Designing a nanobody against a glucose transporter subunit

The starting design is a 113-residue nanobody that sits against PTS glucose transporter subunit IIA from Flaviflexus, mainly through its CDR2 region. All structures and binding effects described here are inferred by computation, not observed in experiments.

Target sequence: MNFYSPIAGTVLGLESVPDPVFSSLMLGPGCAIDPSETGVMTVLSPCDGEVTSVRSHAVVVSSCLVHAGIDTHKSDALTALVKEGDQVSVGTPLITVDLDRLGDLESMVVVTFPQKRTNAWNQGVAPGAQVTAGDLLGKLD

Starting nanobody: QVQLQESGGGLVQPGGSLRLSCAASGTITKDTTLGWYRQAPGKERELVASIFEDIVTSYAESVEGRFTISRDNVKNTLYLQMNSLKPEDTAMYYCRDYNRQSWGQGTQVTVSS

Folding the sequences together gives this model.
């Protein structure tokens, strides 16, 4: 099953995320994208599926957690565009982030698979690579 | 500092059930990330189950389908319902508050015929 970048930016390994919940793989394998965008950023769904959980800063689509920023539960700069139960496709807008209003909070978008083992994720792009929204990030077995 | 106190461990036969509780001295909110770990003799402490904020739960492969993590934010308590227990589930079980990086002192679970 293929997964696509939710934003334009630089791909990072989870080890580079400054939050041990992500970097210790507590929430499964995956990657992060450091945005190259400015102003209001729209975070897109990396896959087709049902939205099963929604916060202003995070959405779960099928088996995929899409988390905008780090510690962004503290911020009002983010808005969810979907509701639990919605059926979404790759590229469906999930969250808007006003990057000018995040202050000192990190803006990277983290994509993880909390119910998957580390070896189920096959990353298709190297850390440091540039992507645009909708580019292939990798595959789950 | 937040103190965590586990309870509900004990001796049980294979196939049995136990419910662990973890009472927190501080407030637990929808933003709090919590988990259960276990450590068997001679082994490293391993993650068993976690709740990330109010968004998603996660389970170790060895316990999926048998264990259920839950919490009650009004009571500031984290739970682990453990069903279909096996001898390999024998361990000291610890709860953790990730936001405060706090551990409980543990409760012993022993599964023996």

Residues are numbered sequentially along each chain, not by an antibody scheme. The binder's Thr33, Leu47, Ser50 and Tyr98 gather around target Met26, while its Phe52 lies against target Val21, Leu27, Leu65 and His67. Target Arg55 forms salt bridges with the binder's Asp31, Glu53 and Asp54 and also touches binder Lys30 and Ile55. Further along, binder residues 56 to 58 run beside target Pro114 and Gln115, and the binder's Glu61 pairs with target Arg117.

Every replacement is made in the binder. Each design is built from, and compared with, the best one so far, called the template.

Design 1. Q: What happens with leucine in place of Ile55 and threonine in place of Val56? A: Predicted binding is much weaker. In the template, Ile55 rests against target Arg55 and Val56 against target Pro114, but the new design has no reliable placement. Either the altered branching at 55 or the added polarity at 56 could be responsible.

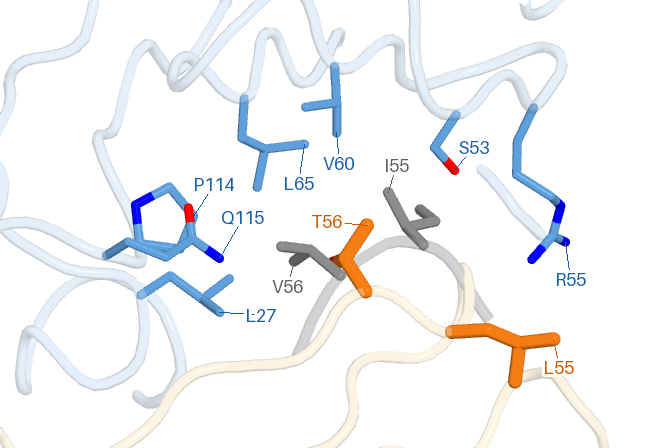
Leucine in place of Ile55 and threonine in place of Val56 are overlaid on the template's pose near target Arg55 and Pro114, with old side chains gray, new ones orange and target residues blue. Each close-up shows one of several predicted models, with close polar atoms joined by dashes; the text goes by what most predictions agree on, which may be fewer bonds.

Design 2. Q: How about serine in place of both Thr32 and Thr33, with asparagine in place of Thr57? A: This ranks far worse. Thr32 has no lasting contact to lose, whereas Thr33 touches target Met26 and the backbone of Thr57 hydrogen-bonds to target Gln115. No clear binding arrangement emerges, so the cause cannot be singled out.

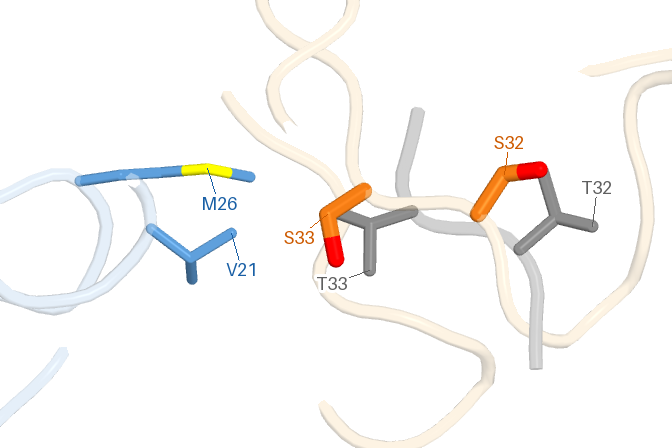
Serines in place of Thr32 and Thr33 appear with target Val21 and Met26.

Design 3. Q: What does histidine in place of Thr33 do alone? A: The modelled interaction gets much weaker. The small threonine fits beside target Met26, and with histidine the nanobody's position becomes uncertain. The ring may be too bulky for this spot.

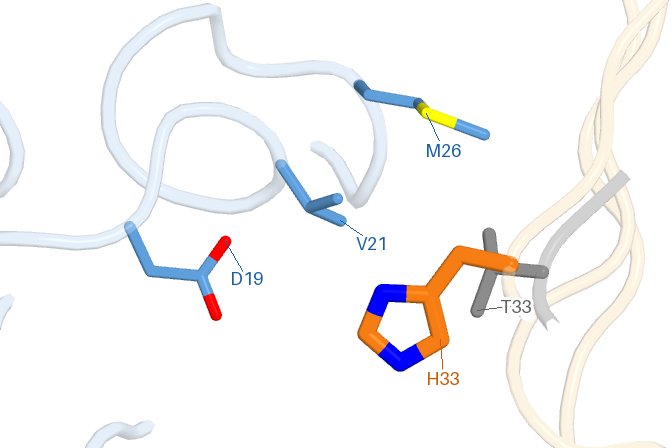
Histidine in place of Thr33 is shown with target Asp19, Val21 and Met26.

Design 4. Q: What follows from phenylalanine in place of Ser50, in CDR2? A: The design is predicted to bind far more tightly and becomes the template. Serine reaches only target Met26, while the ring also covers target Val21 and Leu27, probably burying more of this hydrophobic patch. Binder Phe52 trades target Leu65 for Phe22. The gain comes even though binder Thr33 leaves target Met26 and binder Ile55 loses its backbone hydrogen bond to target Ser53.

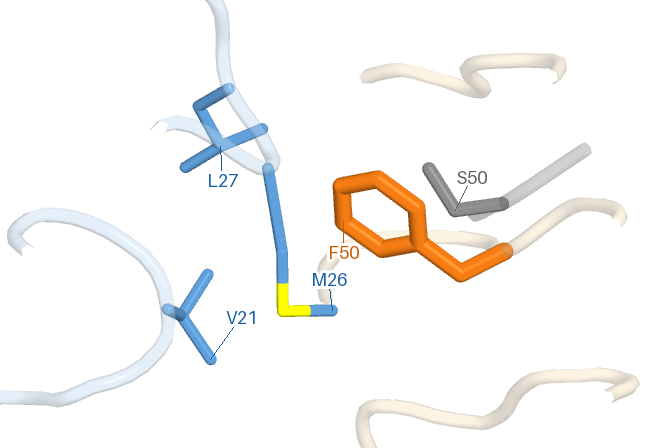
Phenylalanine in place of Ser50 is drawn with target Val21, Met26 and Leu27.

Design 5. Q: How does tyrosine in place of Phe52 fare? A: It ranks about the same, and the template keeps phenylalanine. Tyrosine still lies against target Val21, Leu27 and His67, adding a hydrogen bond to that histidine but losing touch with target Phe22. The gain and loss may cancel.

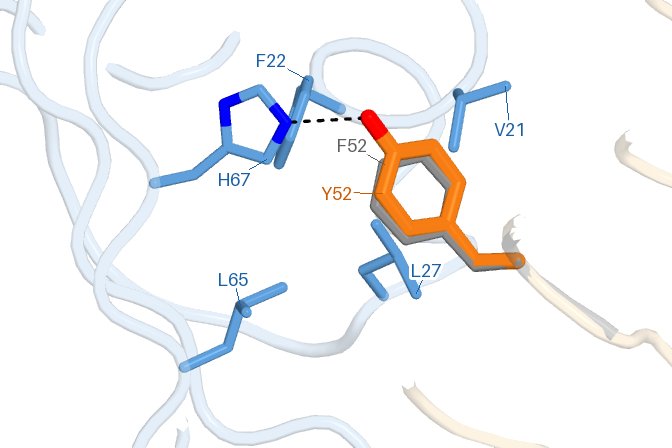
Tyrosine in place of Phe52 appears among target Val21, Phe22, Leu27 and His67.

Design 6. Q: And glycine in place of Phe52, with glutamate in place of Asp54? A: Predicted binding is far weaker, with no dependable pose. Glycine removes the ring that covers the target's hydrophobic patch, a likely cost, though the longer glutamate might also upset the salt bridge to target Arg55.

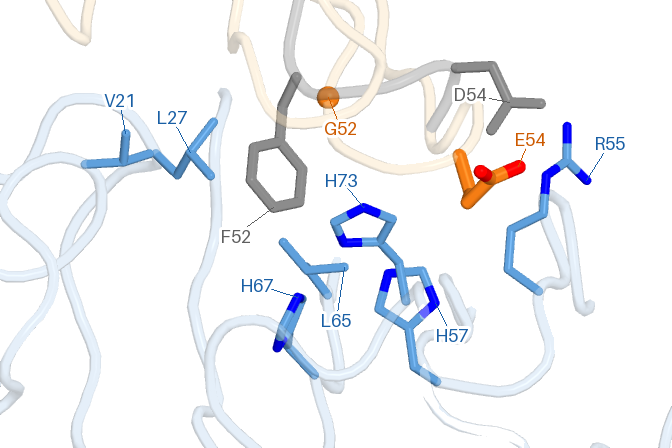
Glycine in place of Phe52 and glutamate in place of Asp54 are shown with target Val21, Leu27, Arg55 and His67.

Design 7. Q: What comes of aspartate in place of Ile55, next to target Arg55? A: The design ranks much worse. An acid beside arginine looks attractive, yet no salt bridge forms here, and isoleucine's packing gives way to a backbone hydrogen bond. The nanobody shifts and its Lys30 loses hold of target Arg55. New contacts with target His73, Pro114 and Gln115 apparently do not compensate.

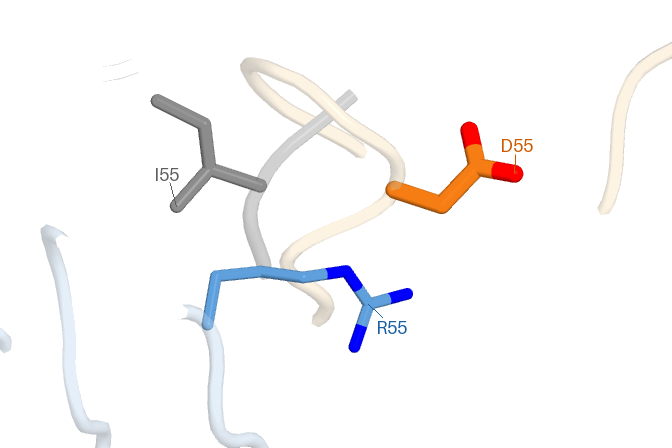
Aspartate in place of Ile55 is shown by target Arg55, with the old binder overlaid on the new pose.

Design 8. Q: What about glutamine in place of Ile55? A: It is predicted to bind much more weakly. Glutamine stays against target Arg55 and adds packing and hydrogen bonds at target Ser53 and Ala58, so the contacts do not explain the result. One possibility is that stripping water from the amide costs more than those bonds return.

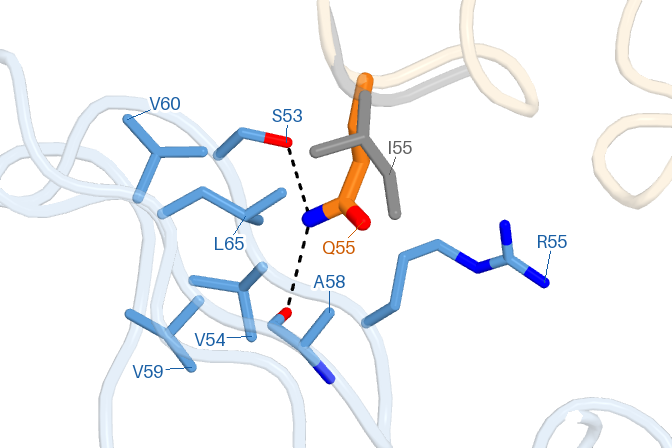
Glutamine in place of Ile55 is drawn with target Ser53, Arg55 and Ala58.

Design 9. Q: What is the effect of asparagine in place of Asp31, in CDR1? A: Predicted binding is essentially unchanged, and the template stays. The salt bridge to target Arg55 becomes a hydrogen bond, while contact with target His73 persists. A neutral polar group of similar shape seems to serve as well as the charge.

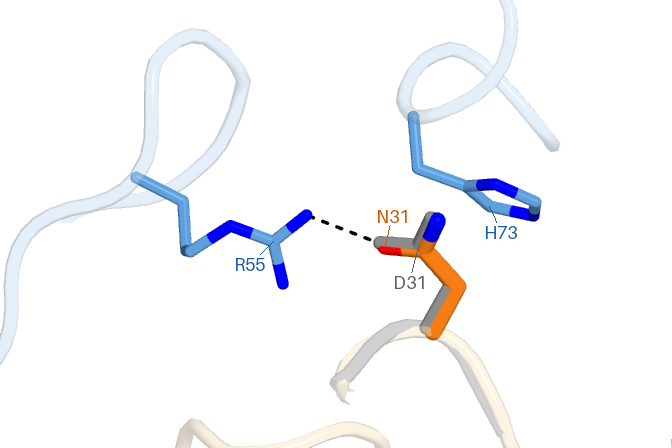
Asparagine in place of Asp31 appears with target Arg55 and His73.

Design 10. Q: How do tyrosine in place of Phe52, glutamine in place of Glu53 and valine in place of Ser58 act together? A: The modelled interaction gets stronger, and all three enter the template. Tyr52 hydrogen-bonds to target His67. Gln53 gives up the salt bridge to target Arg55 but keeps hydrogen bonds to target His57 and His73. Val58 loses serine's bond to the backbone of target Pro114 and only grazes the nearby hydrophobic residues, while binder Ile55 regains its backbone bond to target Ser53. Tyrosine alone is neutral in design 5, so the gain presumably needs one or both of its companions.

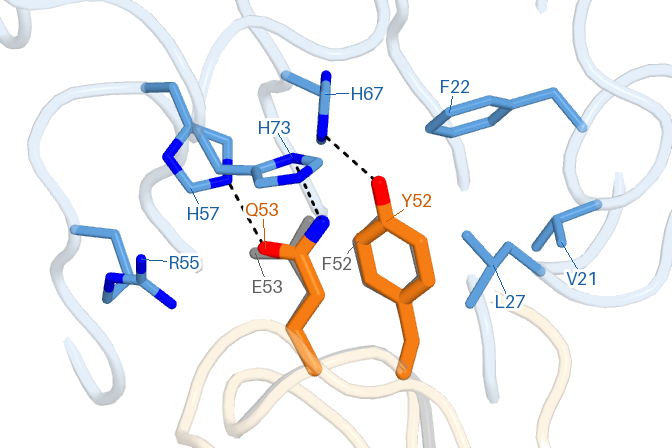
Tyrosine in place of Phe52 and glutamine in place of Glu53 are shown with target Arg55, His57, His67 and His73.

Design 11. Q: What happens with lysine in place of Asp31, leucine in place of Tyr52 and asparagine in place of Asp54? A: This ranks far worse and cannot be placed with confidence. The acids that pair with target Arg55 are gone, a positive charge arrives nearby, and leucine cannot hydrogen-bond to target His67 as tyrosine does. Any of these could contribute.

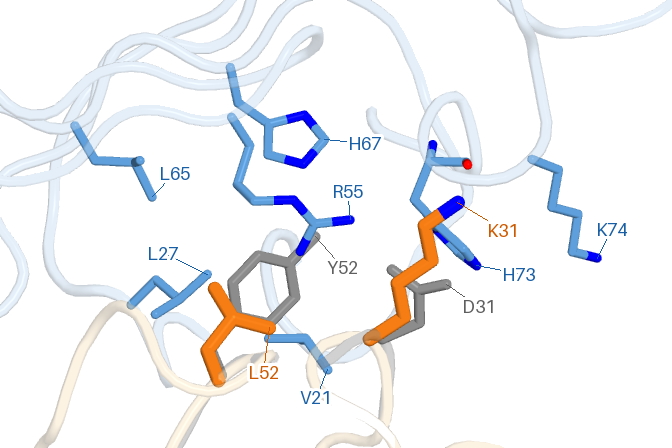
Leucine in place of Tyr52 and lysine in place of Asp31 are overlaid on the template's pose near target Arg55, His67 and His73.

Design 12. Q: And leucine in place of Asp31, with phenylalanine in place of Tyr59? A: Predicted binding is much weaker. Leucine still touches target His73 but cannot pair with target Arg55, which also loses binder Lys30, though it gains a backbone bond from binder Asp54. Either ring at 59 merely brushes target Arg117, making position 31 the likelier cause.

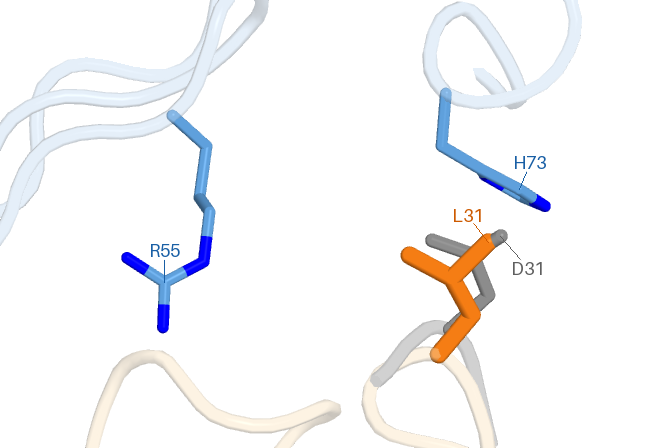
Leucine in place of Asp31 is drawn with target Arg55 and His73.

Design 13. Q: What do serine in place of Thr33 and asparagine in place of Gln101, in CDR3, do? A: The design ranks about level with the template, and neither replacement is kept. Neither position holds a steady contact with the target before or after, which probably explains the tolerance.

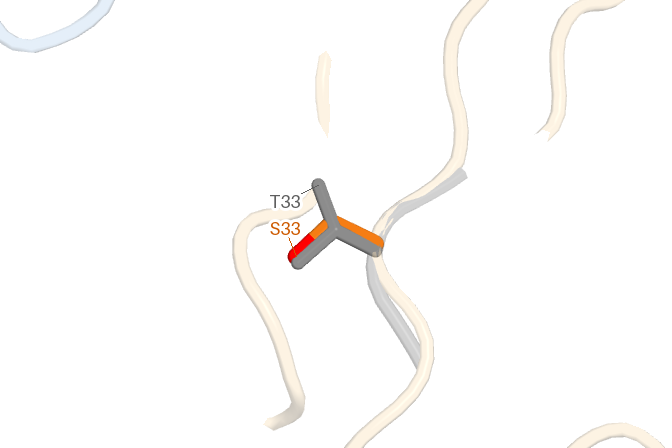
Serine in place of Thr33 is shown with no target residue near enough to draw.

Design 14. Q: How about tyrosine in place of Ile55 and glutamate in place of Val56? A: The modelled interaction gets far weaker. Tyrosine spreads over target Ser53, Arg55, Ala58, Val60 and Leu65, and glutamate stays on target Pro114 while hydrogen-bonding to target Gln115. These added contacts do not account for the decline, although crowding or a partly buried charge might.

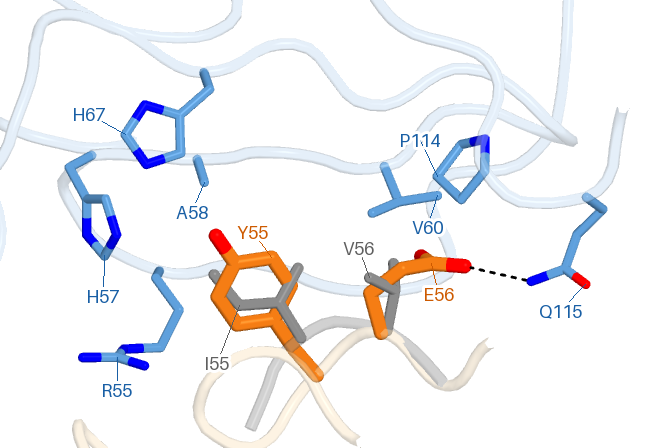
Tyrosine in place of Ile55 and glutamate in place of Val56 appear with target Arg55, Val60, Pro114 and Gln115.

Design 15. Q: What follows from serine in place of Asp31, proline in place of Phe50 and alanine in place of Val56? A: The nanobody is predicted to bind far more weakly, and no convincing complex emerges. The replacements remove a charge beside target Arg55, a ring over target Met26 and some bulk against target Pro114. Proline may also distort its strand, but these effects cannot be separated.

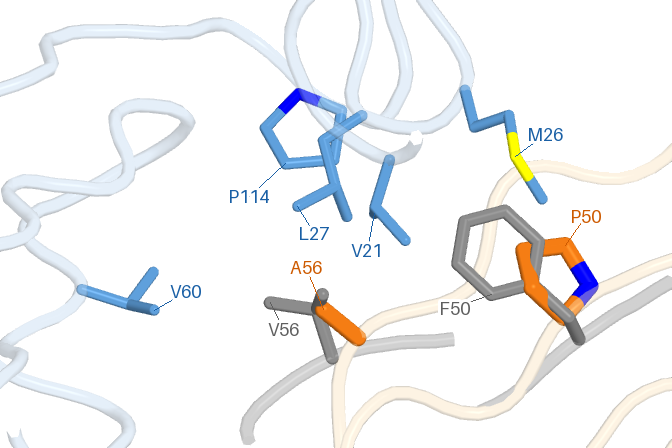
Proline in place of Phe50 and alanine in place of Val56 are overlaid on the template's pose near target Met26, Leu27 and Pro114.

Design 16. Q: What comes of isoleucine in place of Phe50 and phenylalanine in place of Tyr98, in CDR3? A: The design ranks better, and both replacements are kept. Ile50 touches only target Met26, but its neighbours take up the surface it leaves: Phe98 reaches target Val21 as well as Met26, and Val58 settles on target Leu27. Binder Tyr52 also gains target Phe22. The hydrophobic side chains may fit better as a group, though neither replacement is tested alone.

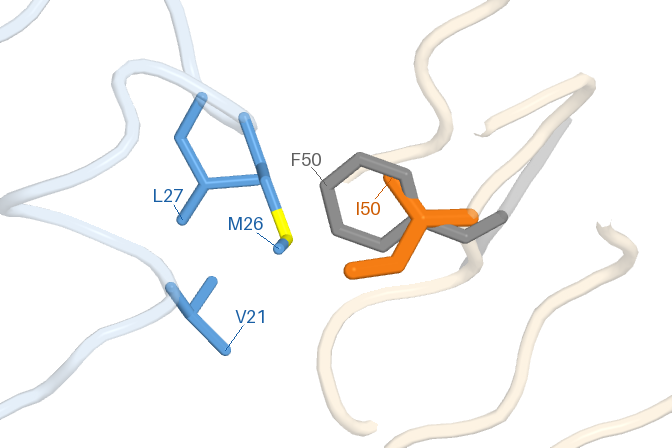
Isoleucine in place of Phe50 is shown with target Val21, Met26 and Leu27.

Design 16 is the best overall, ranking far better than the start, with a confidently predicted interface. It carries isoleucine in place of Ser50, tyrosine in place of Phe52, glutamine in place of Glu53, valine in place of Ser58 and phenylalanine in place of Tyr98.

Final nanobody: QVQLQESGGGLVQPGGSLRLSCAASGTITKDTTLGWYRQAPGKERELVAIIYQDIVTVYAESVEGRFTISRDNVKNTLYLQMNSLKPEDTAMYYCRDFNRQSWGQGTQVTVSS

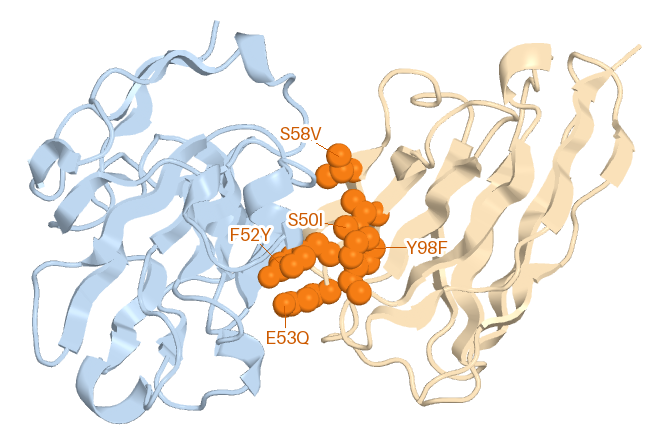
The whole final complex shows the target in pale blue and the binder in pale orange, with side chains that differ from the start as orange spheres.

The predictions favor a binder that covers the target's Val21, Phe22, Met26 and Leu27 with hydrophobic side chains, here from binder positions 47, 50, 52, 58 and 98. The clearest single gain comes from a larger, nonpolar residue at 50. At 52, either phenylalanine or tyrosine serves, with tyrosine adding a hydrogen bond to target His67.

Around target Arg55, His57 and His73, the predictions favor polar partners on the binder: aspartate or asparagine at 31, a hydrogen-bonding residue such as glutamine at 53, and a retained Asp54. The best design also keeps Val56 on target Pro114, the backbone of Thr57 at target Gln115 and Glu61 at target Arg117.

The predictions argue against replacing binder Ile55, where aspartate and glutamine rank far worse alone, as do leucine and tyrosine alongside a change at 56. Histidine at 33 is disfavored, and so are the combinations containing proline at 50, a non-aromatic residue at 52, or leucine or lysine at 31. Extra contacts alone do not ensure stronger predicted binding to this target.